The surface that the binder covers on its target, the Eubacteriales UPF0122 protein BN491_01321, is formed mainly by helices near the C-terminus. Leucines and isoleucines line its middle, with charged side chains along the edges. The binder is a 70-residue minibinder that lays two helices against it.

Target sequence: MQNKLELSLLIDYYGAFLTDNQCEMLKLNCEEDFSLAEIAEQKGISRQGVRDALQRGEKILLEMEEKLGLAARDRRLKVLIAELSAEVRRCTFNEAARERINTLLSQLTEITEGKDGI

Starting binder sequence: PPPPSMREVLEHWRIALAEIDEIIEENEGELSEEELRRARAALAYASDALEEAYEAEVARRRRLLRGLRR

Co-folded model of the target and the binder:
Amino acid sequence: MQNKLELSLLIDYYGAFLTDNQCEMLKLNCEEDFSLAEIAEQKGISRQGVRDALQRGEKILLEMEEKLGLAARDRRLKVLIAELSAEVRRCTFNEAARERINTLLSQLTEITEGKDGI
Amino acid sequence: PPPPSMREVLEHWRIALAEIDEIIEENEGELSEEELRRARAALAYASDALEEAYEAEVARRRRLLRGLRR
Repeated sequence: MQNKLELSLLIDYYGAFLTDNQCEMLKLNCEEDFSLAEIAEQKGISRQGVRDALQRGEKILLEMEEKLGLAARDRRLKVLIAELSAEVRRCTFNEAARERINTLLSQLTEITEGKDGI
Repeated sequence: PPPPSMREVLEHWRIALAEIDEIIEENEGELSEEELRRARAALAYASDALEEAYEAEVARRRRLLRGLRR
């Protein structure tokens, strides 16, 4: 199931493979929650034209993720951080050890998020 | 500065996991045997997943380079 949040994330990885028009329309629809009618009015084209551009852009994003898997890999790394954090929280580490581990996990979060193209 | 490469990201991960492992070892006298087993298993799982991610990245890059030579 492709939802607007998922497509918005894929734009961060693969937006360079979209035309400027496709990218803008997808951002309006997925990130700004504009309807097809609202986009059509803004762009001065038919609603069918908007739908076609959104569908083509979505297809490109999904095909690139199928081939490269960058978003899925990053999601997996974030899950690993969350799981390590949860296990550390359940352990009775002293305050100094807990702070050292939390600092390392924060550094991993930062470098992993930086790769997400923020 | 340019964003870190995937190799640099994975290297930072490897270093951090090794340091967490060292902290656990330094504090093992203060943790229960169950806590140690769970923490070490979580670390091992993360380390294995990291190795898989690295191998997948290498394979993907090789496939893309072969595709570009067509």

At the outset, binder Trp13, Ala16, Ile20 and Ile23 in the first helix cover a hydrophobic stretch that includes target Leu77, Ile81, Ile101, Leu104 and Leu108. The turn between the helices meets the target loop from Cys91 to Asn94, and the second helix runs back past target Glu87, Leu84, Leu80 and Arg73 to Leu68. All structures here are computed, and every outcome is an in silico prediction of binding based on a model's assessment of the interface. Replacements always refer to the binder.

The first variant combines Glu8 to Asn, Glu19 to Asp, Glu35 to Asp and Ala39 to Lys, and it underperforms the starting design in silico by a wide margin. No reliable bound arrangement emerges, so only the original contacts can be read. Glu19 lies against target Leu104, Glu35 hydrogen-bonds to target Thr92, and Glu8 and Ala39 graze target Ile111 and Cys91, respectively. Shorter acids or a long lysine beside the loop could disturb the fit, but their effects cannot be separated.

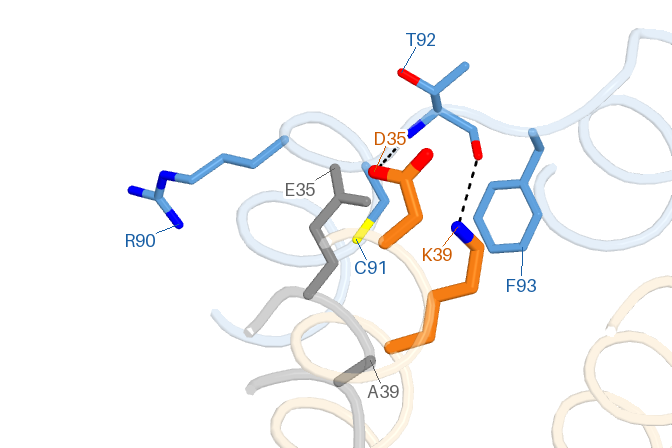
Glu35 to Asp and Ala39 to Lys near target Arg90, Cys91, Thr92 and Phe93, with old side chains in gray, new ones in orange and target residues in blue. These views use one predicted model apiece and draw its polar contacts as dashes; a bond that most other predictions lack is treated as absent in the text.

Arg61 to Glu, made alone, performs on a par with the starting design and is not kept. Neither side chain has a lasting contact with the target, which probably explains why this second-helix position tolerates a reversal of charge.

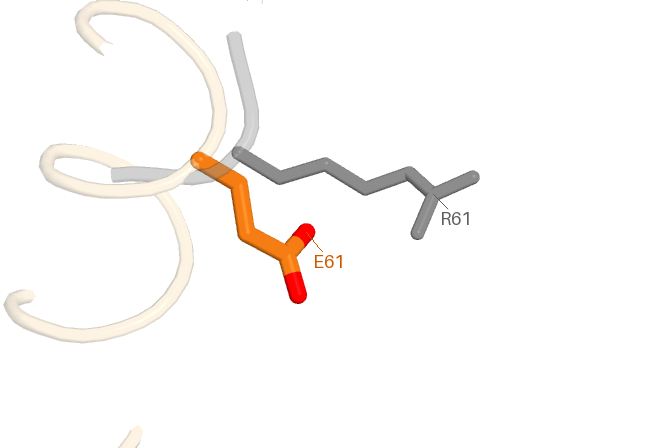
Arg61 to Glu, with no target residue near enough to be drawn.

With Val9 to Ser, Ala53 to Leu, Glu57 to Gln and Arg61 to Glu, the variant outperforms the start in silico and becomes the best design so far, carrying all four forward. Ala53 meets only target Arg73, whereas leucine also reaches target Arg76 and Leu77, plausibly burying more nonpolar surface. Gln57 gives up the glutamate's salt bridge to Arg73, Ser9 loses most of the valine's packing against target Ile111 and Lys115, and Glu61 stays clear. The leucine is an attractive explanation, although it is not tested alone.

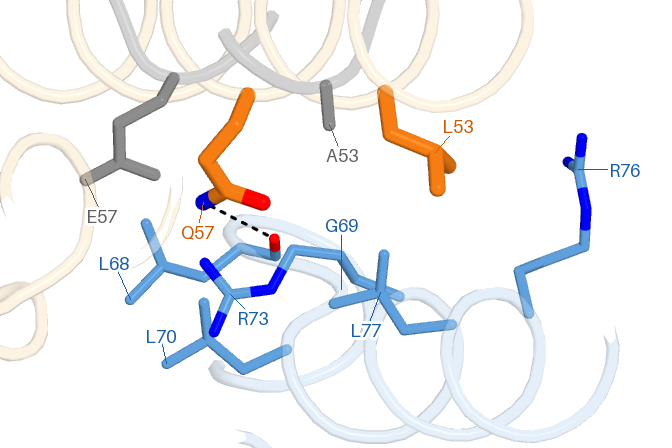
Ala53 to Leu and Glu57 to Gln beside target Leu68, Leu70, Arg73, Arg76 and Leu77.

Trp13 to Phe, Glu35 to Asp, Arg38 to His and Ala46 to Val together leave predicted binding essentially unchanged, and none is retained. The phenylalanine keeps target Leu77, Ile81 and Leu108 but loses Leu80, which Val46 now touches in place of Leu84. Asp35 preserves the hydrogen bonds to target Thr92, while His38 forfeits the salt bridge to target Glu87. In this combination, a smaller aromatic ring appears sufficient and that salt bridge dispensable.

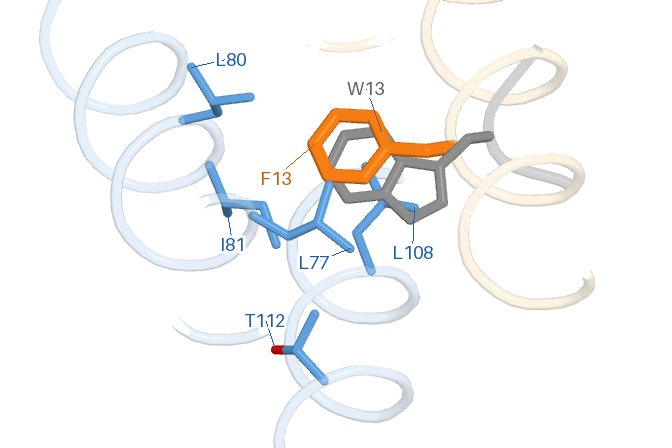
Trp13 to Phe among target Leu77, Leu80, Ile81, Leu108 and Thr112.

A variant bearing Pro1 to Tyr, Pro3 to Thr, Pro4 to Asn and Ile23 to Tyr markedly underperforms the best design so far and is discarded. At the binder's N-terminus, Tyr1 finds target Phe17, while positions 3 and 4 remain free. Ile23 fits against target Ala97, Arg100 and Ile101; tyrosine loses Ala97 and hydrogen-bonds to Arg100, whose salt bridge with binder Glu26 disappears. The ring may be too large for this site, though the proline replacements could also contribute.

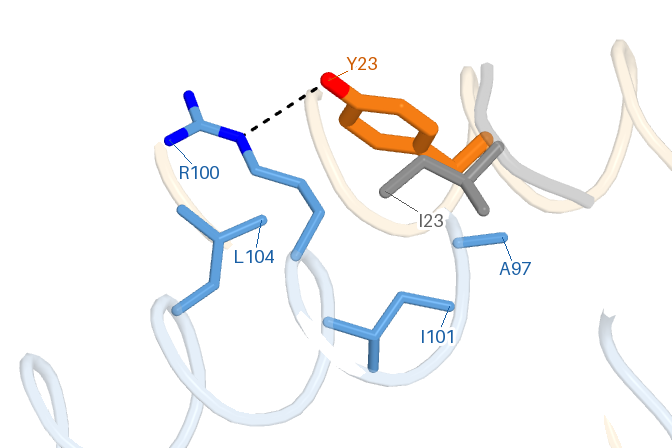
Ile23 to Tyr beside target Ala97, Arg100, Ile101 and Leu104.

Combining Pro1 to Glu, Ala46 to Ile, Leu53 to Ile and Gln57 to Arg gives a variant that underperforms heavily in silico and is dropped. Position 1 remains away from the target. Ile46 meets target Leu80 instead of Leu84, Ile53 loses target Arg76, and Arg57 lacks even the glutamine's light contacts. Branching close to the backbone may suit these helical positions poorly, and Arg57 brings positive charge near target Arg73, but neither effect is isolated.

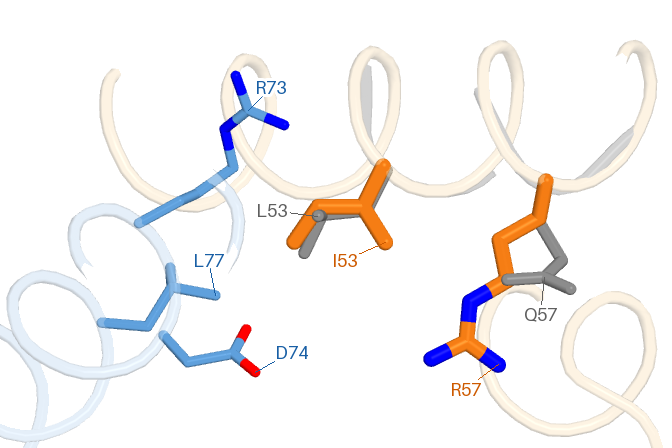
Leu53 to Ile and Gln57 to Arg near target Arg73, Asp74 and Leu77, with the old binder laid onto the new pose.

The next variant, with Ile20 to Val, Arg38 to Glu, Gln57 to Glu and Glu61 to Arg, also underperforms severely and is set aside. Its placement on the target is too uncertain to yield contacts. Valine shortens a side chain that lies against target Ile101, Leu104 and Leu105, and Glu38 puts an acid where arginine pairs with target Glu87. Poorer packing and repulsion are both plausible, alongside any effect of reverting positions 57 and 61.

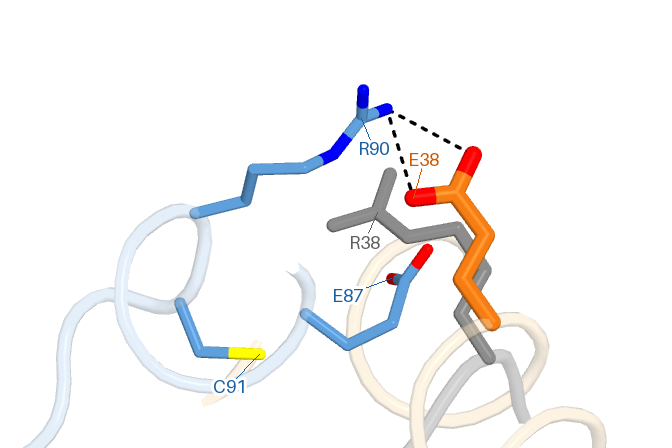
Arg38 to Glu near target Glu87, Arg90 and Cys91.

When Ala16 to Lys, Ile24 to Ala, Glu30 to Gln and Gln57 to Met are introduced, the variant underperforms by a large amount in silico and is not adopted. Lys16 keeps target Leu108 and adds a hydrogen bond to target Gln107, but brings charge to a hydrophobic surface. Ala24 retains little of the isoleucine's contact with target Phe93. Gln30 bonds through backbone atoms at target Thr92 and Asn94, and Met57 has no persistent partner. The added hydrogen bonds evidently do not offset the combined cost.

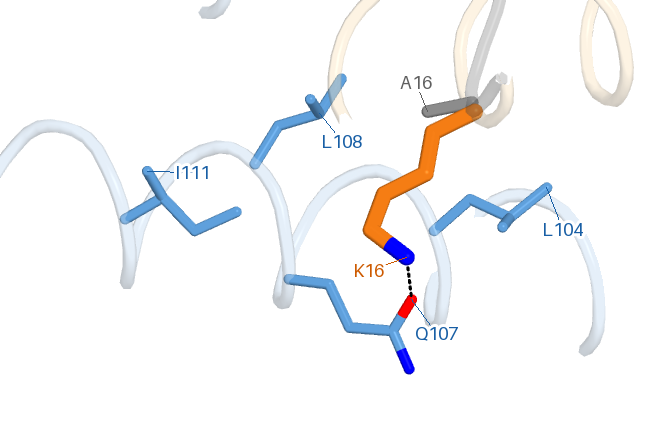
Ala16 to Lys beside target Leu104, Gln107, Leu108 and Ile111.

Leu64 to Phe, on its own, outperforms the best design so far in silico and is carried forward. Near the end of the second helix, the leucine touches only target Leu68. The phenylalanine keeps that contact and extends to target Phe17, Met64 and Lys67, suggesting that a broad ring fills a largely nonpolar patch that leucine cannot span. Binder Gln57 also settles against target Arg73, while binder Trp13 and Leu53 lose target Leu80 and Arg73, respectively.

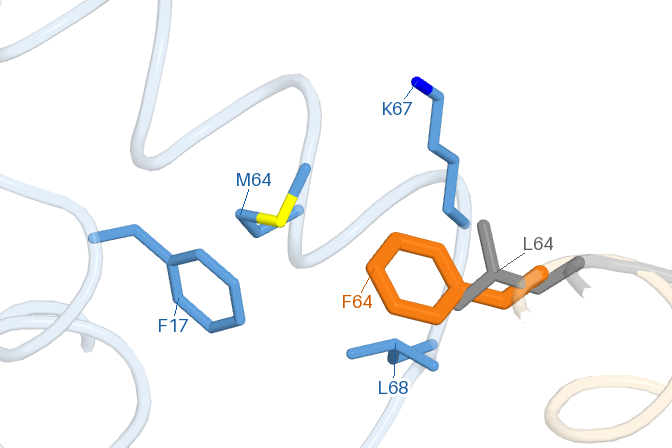
Leu64 to Phe among target Phe17, Met64, Lys67 and Leu68.

The single replacement Ala46 to Tyr underperforms this new best design substantially and is rejected. Tyrosine adds target Leu80 and Glu83 to the alanine's contact with Leu84, and hydrogen-bonds to Glu83. However, binder Ile20 loses target Leu104 and Leu105, and binder Tyr45 loses Leu80. A bulky ring here probably wedges the helices away from the target, so that a local gain costs packing elsewhere.

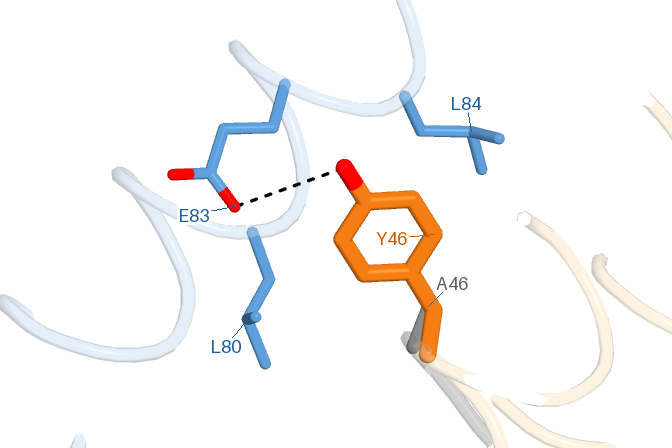
Ala46 to Tyr beside target Leu80, Glu83 and Leu84.

Glu30 to Asp makes no appreciable difference in silico, and the glutamate stays. At the end of the first helix, a hydrogen bond to target Asn94 gives way to one from the binder backbone to target Thr92. The exact polar contact at this edge seems to matter little.

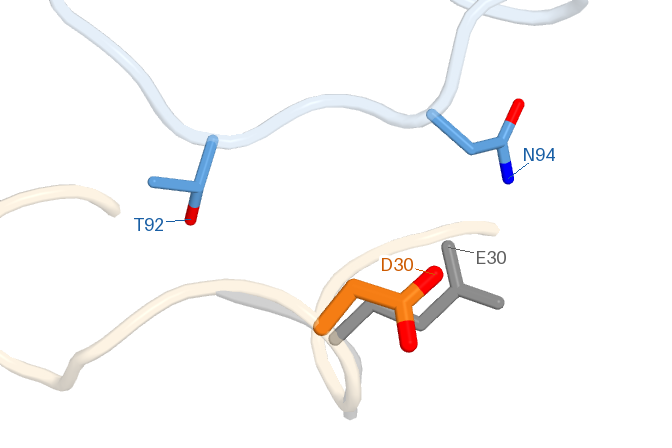
Glu30 to Asp near target Thr92 and Asn94.

Trp13 to Tyr, Glu19 to Ala, Ile23 to Val and Leu53 to Ala yield a variant that underperforms the best design so far and goes no further. Tyr13 keeps the tryptophan's partners, adds target Ile111 and hydrogen-bonds to target Thr112. Ala19 still meets target Leu104, and Val23 adds target Phe93. Ala53, however, only skims target Arg76 and Leu77, and binder Ile20 and Ile24 lose some packing. The result is consistent with a useful role for Leu53, without proving it.

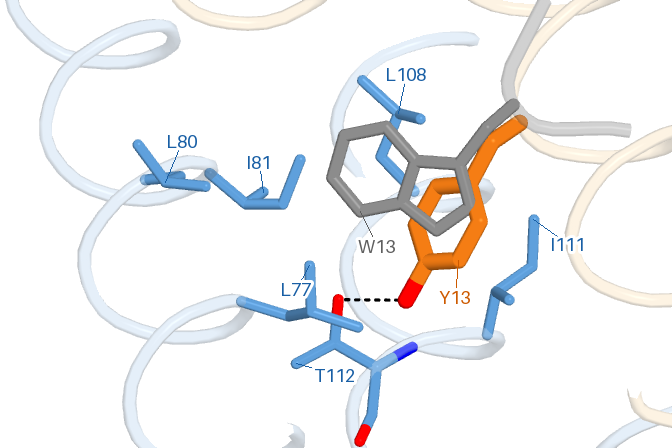
Trp13 to Tyr among target Leu77, Leu80, Ile81, Leu108, Ile111 and Thr112.

A variant with Ile23 to Leu, Arg38 to His, Leu43 to Glu and Arg60 to Glu underperforms sharply in silico and is abandoned. Leu23 loses target Ala97, His38 loses the salt bridge to target Glu87, and Glu60 leaves target Leu68. Glu43 places a charge beside target Leu84, an unfavorable setting for an acid. Since His38 is tolerated in an earlier combination, the other replacements are the likelier causes.

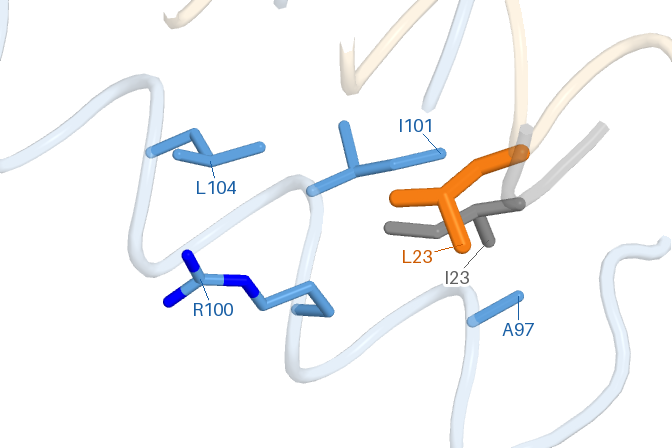
Ile23 to Leu beside target Ala97, Arg100, Ile101 and Leu104.

Tested alone, Gln57 to Glu underperforms in silico, so glutamine is retained. In the best design so far, Gln57 hydrogen-bonds to the backbone of target Leu68 and rests against Leu70 and Arg73. Glutamate holds none of these contacts, and its original salt bridge with Arg73 does not return. The amide can donate a hydrogen bond to a backbone carbonyl whereas a carboxylate cannot, which may account for the preference.

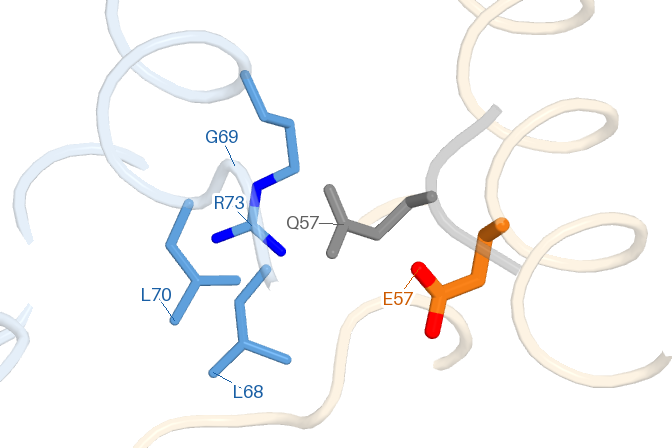
Gln57 to Glu near target Leu68, Gly69, Leu70 and Arg73.

For Glu61 to Trp, predicted binding is about level with the best design so far, which stands. Both side chains merely brush target Leu68, and new hydrogen bonds from binder Arg60 to the backbone of target Glu66 and Lys67 bring no evident benefit. A large ring apparently adds little where it has almost nothing to cover.

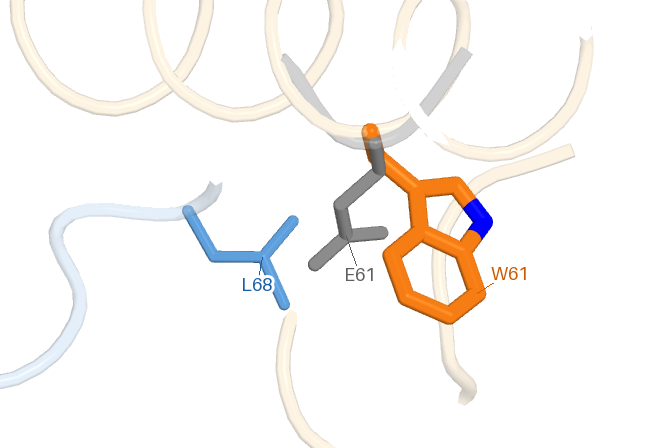
Glu61 to Trp near target Leu68.

The combination of Glu19 to Trp, Arg38 to Asn, Ala39 to Lys and Arg60 to Leu greatly underperforms in silico and is not taken forward. No dependable complex is predicted. The replacements alter residues that meet target Leu104, Glu87, Cys91 and Leu68, respectively. Lys39 also appears in the first variant, which likewise lacks a defined pose, so crowding near Cys91 is a reasonable but unconfirmed suspicion.

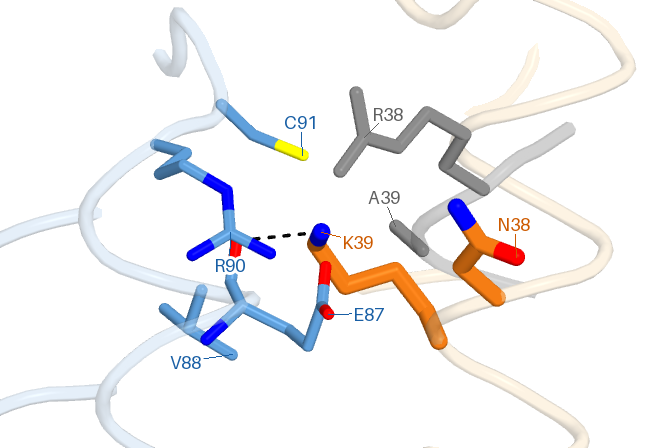
Ala39 to Lys and Arg38 to Asn near target Glu87, Val88, Arg90 and Cys91.

With Trp13 to Gly as its only replacement, the variant underperforms the best design so far, and tryptophan is kept. Glycine loses target Leu77 and Ile81 and scarcely reaches Leu108. Binder Leu17 picks up Leu108, but binder His12 and Ile20 lose target Ile111 and Ile101, respectively. Removing the ring probably leaves a hydrophobic gap, and glycine may also loosen the helix.

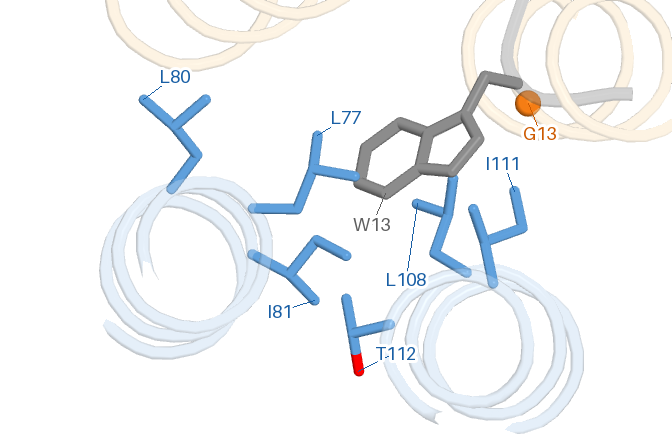
Trp13 to Gly among target Leu77, Leu80, Ile81, Leu108, Ile111 and Thr112.

The best design overall therefore carries Val9 to Ser, Ala53 to Leu, Glu57 to Gln, Arg61 to Glu and Leu64 to Phe. It far outperforms the starting design in silico, and its interface is predicted with confidence.

Final binder sequence: PPPPSMRESLEHWRIALAEIDEIIEENEGELSEEELRRARAALAYASDALEELYEAQVARERRFLRGLRR

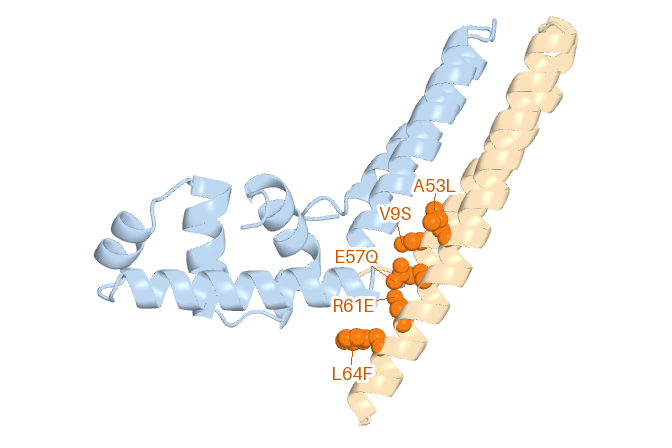
The whole final complex, with the target in pale blue, the binder in pale orange and side chains that differ from the start as orange spheres.

The predictions favor continuous hydrophobic coverage of this target, with side chains sized to each site. Single replacements give the firmest guidance for the binder: phenylalanine at 64 for the patch around target Phe17 and Leu68, glutamine over glutamate at 57, a large ring at 13 over target Leu77, Ile81 and Leu108, and a small residue at 46 facing target Leu84. Combined replacements suggest, less securely, keeping leucine at 53 and isoleucine at 20, 23 and 24. Around the target's Thr92 and Asn94, either glutamate or aspartate appears acceptable at binder positions 30 and 35, and position 61 is permissive.

The predictions disfavor bulk at binder position 46 and an empty site at 13, and more tentatively charge at 16, 39 or 43 and an acid at 38, opposite target Glu87. An extra hydrogen bond is not expected to help if it comes at the expense of hydrophobic packing.